The target is an Actinomycetes YdhG-like domain-containing protein: MAELTDYLATLDEPERLLLDGIRVRALELAPDATEGVSYGMPALRYRDKPLLAVRAAATHLSVFPFSAAVVEAVAPELGGYSLSKGTIRFSADRPLPPQVLTRIIALRREEIDAAR

The starting design is a 73-residue minibinder: LRALMRAFYRAPLEIVRTTSSESEADGALDAILEYYTDLGYRALFSRRERRAFRRYARRVIRLMEELVALKLQ

This is the structural model for those sequences.
Amino acid sequence: MAELTDYLATLDEPERLLLDGIRVRALELAPDATEGVSYGMPALRYRDKPLLAVRAAATHLSVFPFSAAVVEAVAPELGGYSLSKGTIRFSADRPLPPQVLTRIIALRREEIDAAR
Amino acid sequence: LRALMRAFYRAPLEIVRTTSSESEADGALDAILEYYTDLGYRALFSRRERRAFRRYARRVIRLMEELVALKLQ
């Protein structure tokens, strides 16, 4: 099923393109991940756990790695971005640095693998 | 409003089944709060309804944080 793709199709540009790029990157780094629903929201799922979700909120874009430890690990590289325990916020005019996005996805995948 | 509250109520229950650590639980709870708060804004809730939902959501989140902490001791 394509729950995250279907959500993204409802978005205006440039938010759709930016968030779809994150989805594609996550699937490149975790090719066994699938689209689904976690906690009632569209998400990528990996080994029966939520891997990552993205959302266009009213005033910002968000990435949800579903892990406070992942956010803490990348926080030093995200000066100037708004963070909370499970949310990394950004805007279309300041996308997440590609290398940090890769680390977010890799760390969350590793966390899921280690818990098996 | 009722539909949103019902969906929000069910979301944290999934945490008990699916998380293996406080880190995963805290991350999930924060994402749930962010997601459902945004849904309330998009549903064009009145200011009064938004406040009521946020109070309700914070109570549920705080309870789940306590239960997760007890489970993971």

The site combines target strands bearing Met41, Lys49, Arg55, Phe64 and Arg89 with loops around Tyr39, Phe66 and Ser84 to Thr87, and a few helical residues. The binder's second helix makes most of the contacts, and joins the first helix in packing around target Tyr39. All structures and outcomes here come from computation, with no experiment behind them. Each candidate is made from, and compared with, the best design so far, called the working design.

The Y36L variant's predicted affinity for the target is maintained. Binder Tyr36 hydrogen-bonds to the backbone of target Tyr39, whereas leucine lacks the hydroxyl and makes no lasting contact. Binder Tyr35 gains packing and a hydrogen bond at the backbone of target Gly40, which may compensate. Ties are not carried forward, so the start remains the working design.

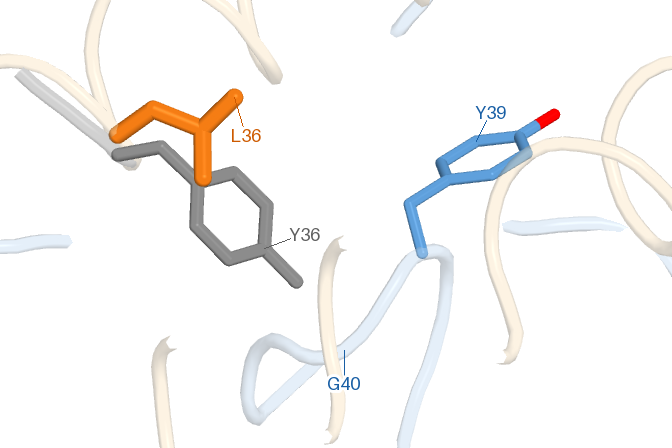
Y36L beside target Tyr39 and Gly40, with the old side chain gray, the new one orange and target residues blue. Only one of the repeated predictions is pictured each time, with dashes for its possible hydrogen bonds; a bond that most other predictions lack is treated as absent in the text.

Where E14V+A31W is made, the binder's modelled affinity is preserved. Valine gives up the packing and backbone hydrogen bond that binder Glu14 makes with target Tyr39. Tryptophan keeps the contacts of binder Ala31 with target Phe64 and Phe66 and reaches further, to Met41 and Ala53. A gain may offset a loss, or both edits may matter little. Neither is kept.

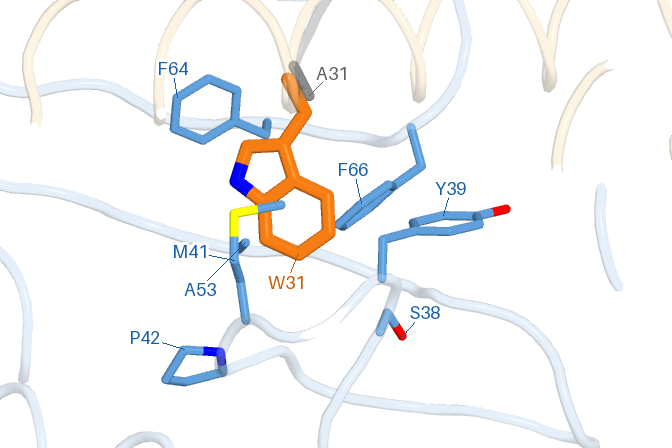
A31W among target Met41, Ala53, Phe64 and Phe66.

The G27N form of the binder is predicted to grip the target far less tightly. Binder Gly27 lies close to target Phe66 to Ala68, Lys85 and Gly86 while hardly contacting them. Asparagine adds packing and backbone hydrogen bonds there, but binder Glu14 and Thr18 lose their bonds to target Tyr39, and binder Ser20 its bond to target Lys49. A side chain in this narrow gap probably displaces the helix, and glycine stays.

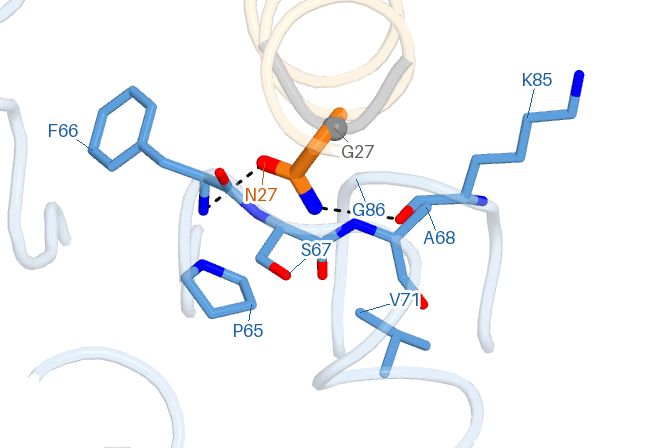
G27N with target Phe66, Ser67, Ala68, Lys85 and Gly86.

The A31G variant's computed affinity is about unchanged. Without its methyl group, binder residue 31 no longer packs against target Phe64 and Phe66, while binder Ser23 gains a hydrogen bond to target Glu111. That small hydrophobic contact appears dispensable, but with no advantage to removing it, alanine remains.

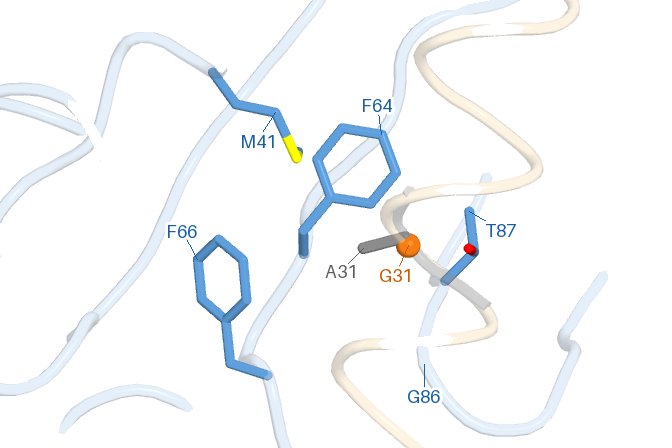
A31G near target Met41, Phe64, Phe66, Gly86 and Thr87.

With D38P, predicted affinity falls. Binder Asp38 forms a salt bridge with target Arg55, rests against Ala57 and hydrogen-bonds to the Ala58 backbone. Proline offers only a bond between the two backbones at target Ala58. It also lacks the amide hydrogen that a helix uses, so the cost could come from distortion as well as lost contacts. The edit is dropped.

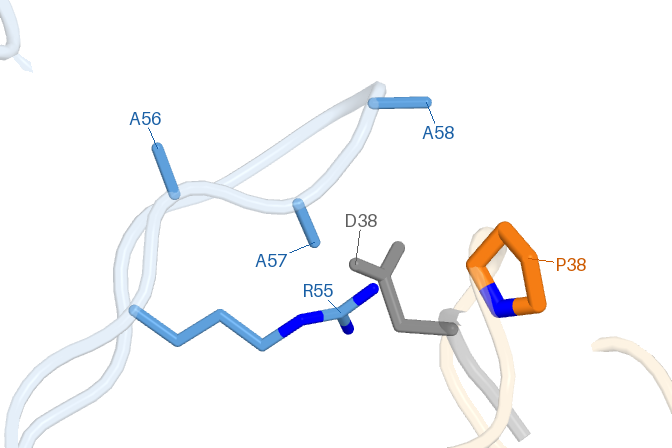
D38P alongside target Arg55 to Ala58.

The E14I+D30P form is expected to hold the target less tightly. Isoleucine at binder position 14 still lies against target Tyr39 but cannot bond to its backbone. Binder Asp30 is hydrogen-bonded to the hydroxyls of target Ser84 and Thr87 and to that loop's backbone, which proline merely grazes. Since an earlier candidate tolerates losing Glu14, D30P is the likelier cause, though it is not tested alone. Both edits are set aside.

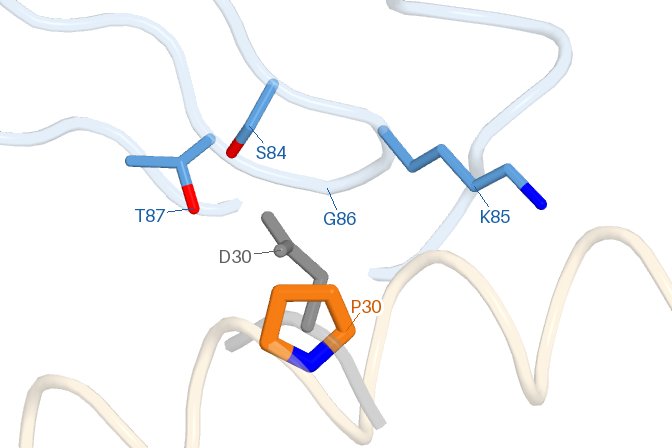
D30P against the target loop from Ser84 to Thr87.

The G27L+D38F variant's predicted affinity decreases sharply. The complex cannot be placed with confidence, so its contacts offer no explanation. Crowding at binder position 27 would agree with G27N, but phenylalanine also removes the charge that pairs with target Arg55. The working design is unchanged.

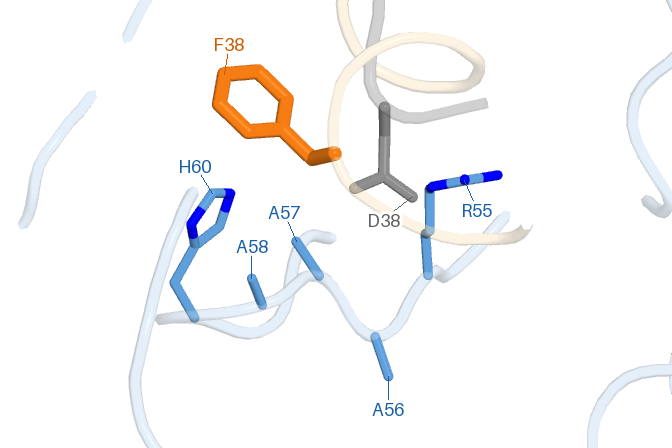
D38F with target Arg55, Ala56, Ala57, Ala58 and His60.

Where T19Y+S20E is made, computed affinity holds steady. Both edits lie in the loop between the binder's first two helices. Binder Thr19 only brushes the target, and tyrosine finds no stable partner. Glutamate trades the hydrogen bond from binder Ser20 to target Lys49 for packing, with no salt bridge despite the opposite charges. Neither edit is adopted.

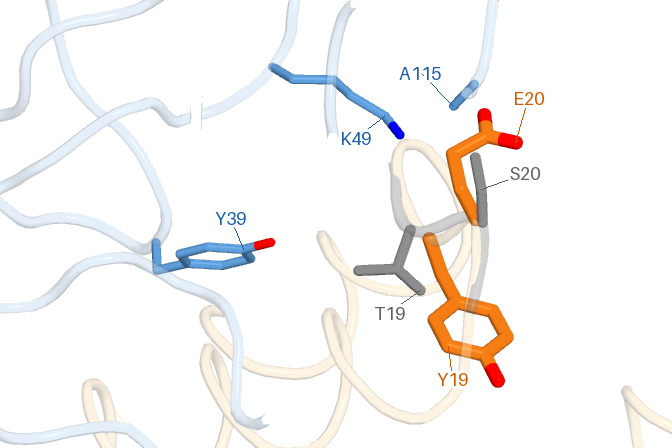
T19Y+S20E near target Tyr39, Lys49 and Ala115.

The A31I+E34Y form is predicted to grip far more weakly. No reliable arrangement of the complex emerges, so any reason is tentative. In the working design, binder Glu34 forms a salt bridge with target Arg89 and a hydrogen bond with His60, in a polar spot that may not suit bulky, neutral tyrosine. Branched isoleucine might also fit poorly against target Phe64 and Phe66. The pair is discarded.

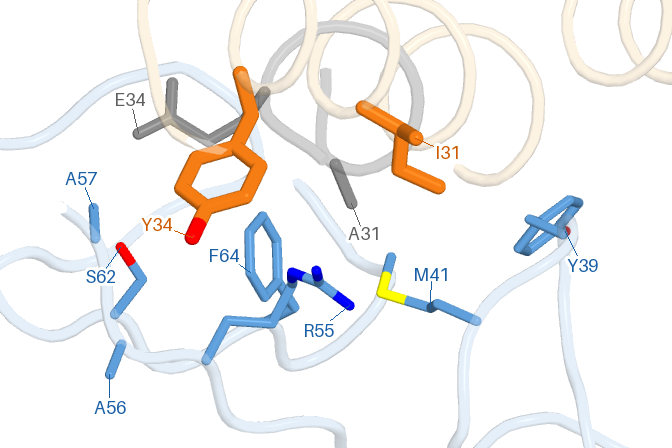
A31I+E34Y with target Met41, Arg55, Ser62 and Phe64.

The E34D+R42Q variant's modelled affinity decreases. The shorter aspartate keeps the salt bridge to target Arg89 but loses His60 and Phe64, bonding instead to Ser84 and Thr87. Binder Asp30 meanwhile loses its bonds to target Thr87, suggesting that the two carboxylates compete for the loop. Glutamine at binder position 42 makes no persistent contact here, where arginine bonds to the target backbone. The combination is not kept.

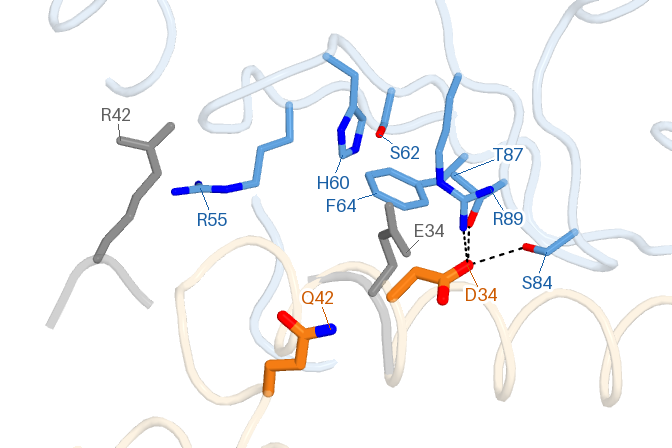
E34D+R42Q with target Arg55, His60, Phe64, Ser84, Thr87 and Arg89.

Where R42Q is made alone, predicted affinity climbs. Binder Arg42 hydrogen-bonds to the backbones of target Ala56 and Ala57, but brings its positive charge close to target Arg55. Neutral glutamine keeps the Ala56 bond, and relief from repulsion probably outweighs losing the other. This also points to E34D as the liability in the previous candidate. R42Q enters the working design.

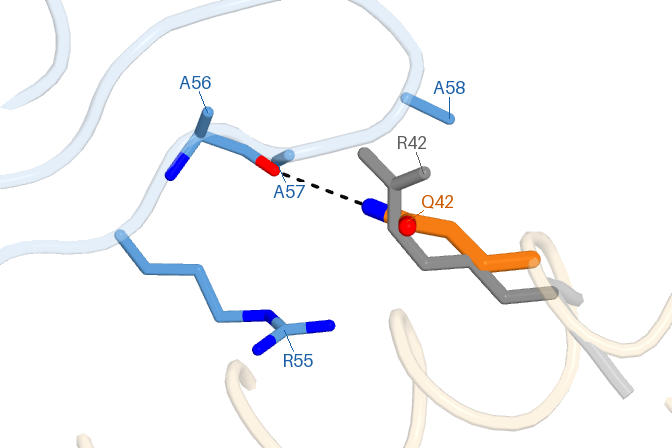
R42Q beside target Arg55 to Ala58.

The L44G+E66R form is predicted to grip the target far more tightly. Neither binder position 44, in a loop, nor 66, in the third helix, makes sustained contact before or after. Elsewhere, binder Ser23 gains a hydrogen bond to target Glu111, binder Tyr35 meets target Pro42, and binder Thr18 loses its bond to target Tyr39. These shifts do not explain so large a gain. Glycine may ease the turn after the second helix, or the charge reversal may alter interactions within the binder, but neither edit is isolated. Both join R42Q in the working design.

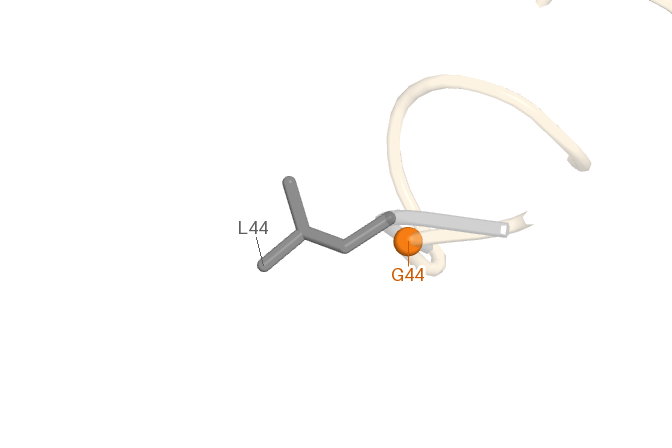
L44G, with no target residue close enough to be drawn.

The Y35F+Y41E variant's computed affinity is lower than that of this new working design. Phenylalanine at binder position 35 retains packing against target Met41 and Arg55 but loses Pro42. Binder Tyr41 leans on target Ala58, a contact that glutamate does not replace, and binder Asp38 loses its bond to the same residue's backbone. Reduced packing at either position could account for the result, and both tyrosines stay.

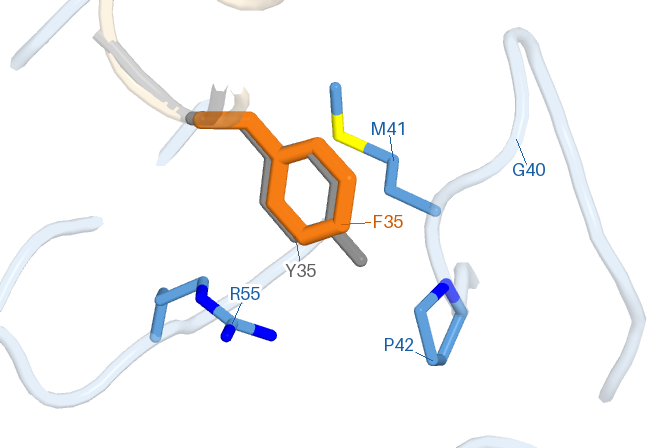
Y35F among target Gly40, Met41, Pro42 and Arg55.

With E24D+E34N, modelled affinity drops. Binder Glu24 forms salt bridges with target Lys49 and Arg108, which aspartate, with the same charge but one less methylene, fails to make. Asparagine at binder position 34 loses target Arg89, His60 and Phe64 and turns toward Ser84 and Thr87. Side-chain reach seems to matter, although the cost cannot be divided between the edits. Both glutamates are retained.

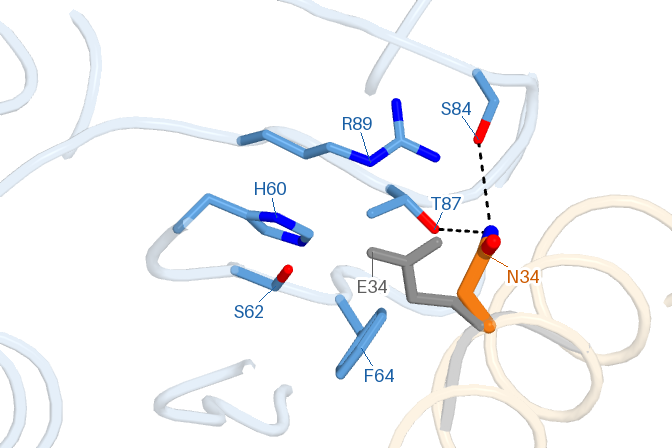
E34N with target His60, Phe64, Ser84, Thr87 and Arg89.

The I15Q form is expected to hold the target much less tightly. Binder Ile15 gives target Tyr39 a hydrophobic surface. Glutamine still touches that residue and even bonds to its backbone, but the surrounding contacts rearrange: binder Ala11 and Glu14 leave it, while binder Pro12, Val16 and Glu24 engage it. The first helix apparently sits differently, and new hydrogen bonds seem a poor substitute for nonpolar packing. Isoleucine stays.

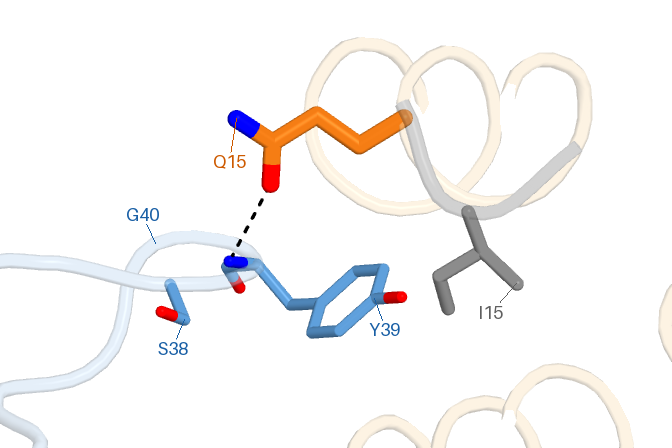
I15Q beside target Ser38, Tyr39 and Gly40.

The A31Q variant's predicted affinity is maintained. Glutamine keeps alanine's packing against target Phe64 and Phe66, reaches Gly86 and hydrogen-bonds to the Phe66 backbone. Packing is lost between binder Ile32 and target Tyr39, and between binder Glu34 and target Thr87, perhaps cancelling the benefit. The edit is not carried forward.

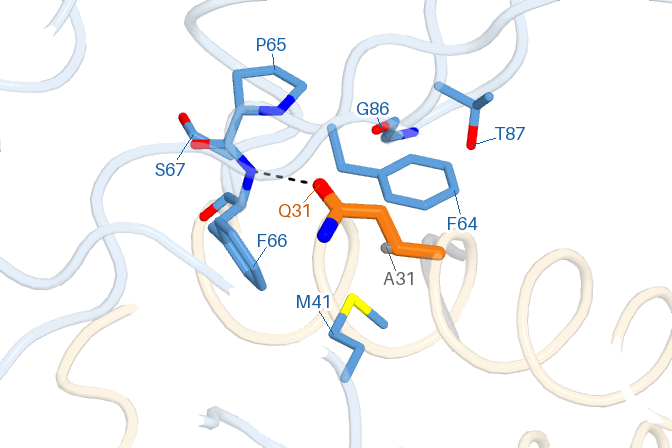
A31Q near target Phe64, Phe66, Gly86 and Thr87.

Where D38N is made, computed affinity is preserved. Asparagine gives up the salt bridge with target Arg55, keeps the Ala57 packing and Ala58 backbone bond, and adds a bond to the Ala56 backbone. The charge therefore appears optional, and proline's cost more likely reflects helix distortion or lost side-chain bonding and packing. The working design keeps Asp38.

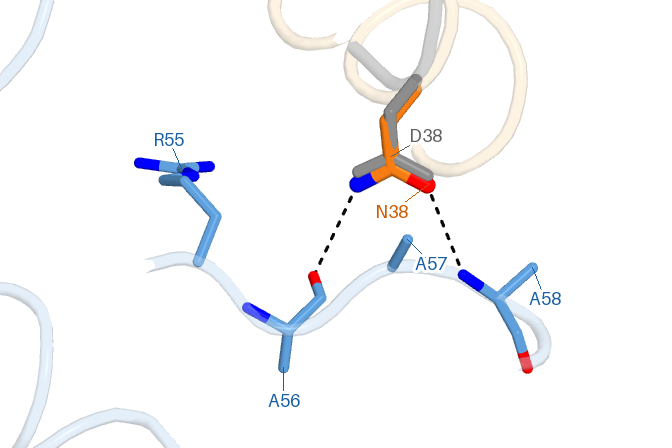
D38N alongside target Arg55, Ala56, Ala57 and Ala58.

The best design in the series carries R42Q+L44G+E66R: LRALMRAFYRAPLEIVRTTSSESEADGALDAILEYYTDLGYQAGFSRRERRAFRRYARRVIRLMERLVALKLQ

It ranks far above the start in predicted binding, and its interface is modelled with confidence.

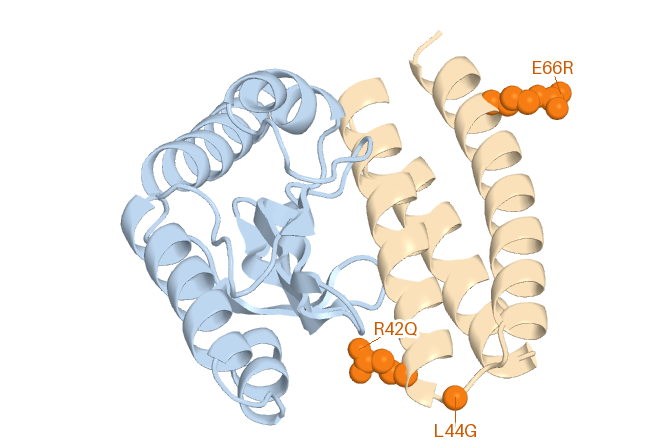
The whole final complex, with the target pale blue, the binder pale orange and the side chains that differ from the start as orange spheres.

The predictions favor a binder whose second helix lies close against the target, with glycine at position 27, and whose first helix offers hydrophobic Ile15 to target Tyr39. Results from paired edits also support long acidic side chains at binder positions 24 and 34, the former reaching target Lys49 and Arg108 and the latter Arg89 and His60. Similar evidence supports binder Asp30 for the target's Ser84 to Thr87 loop, and the binder tyrosines at 35 and 41. Near target Arg55, the preference is for neutral glutamine at binder position 42 and a small hydrogen-bonding side chain, aspartate or asparagine, at 38. Binder Gly44 and Arg66 are favored as a pair, without steady target contact.

Binder position 31 accepts glycine, glutamine and, alongside E14V, tryptophan, and positions 19, 20 and 36 also show latitude. The predictions disfavor larger residues at binder position 27, a polar replacement at 15, prolines in the contacting helix, shortened glutamates, and positive charge next to target Arg55.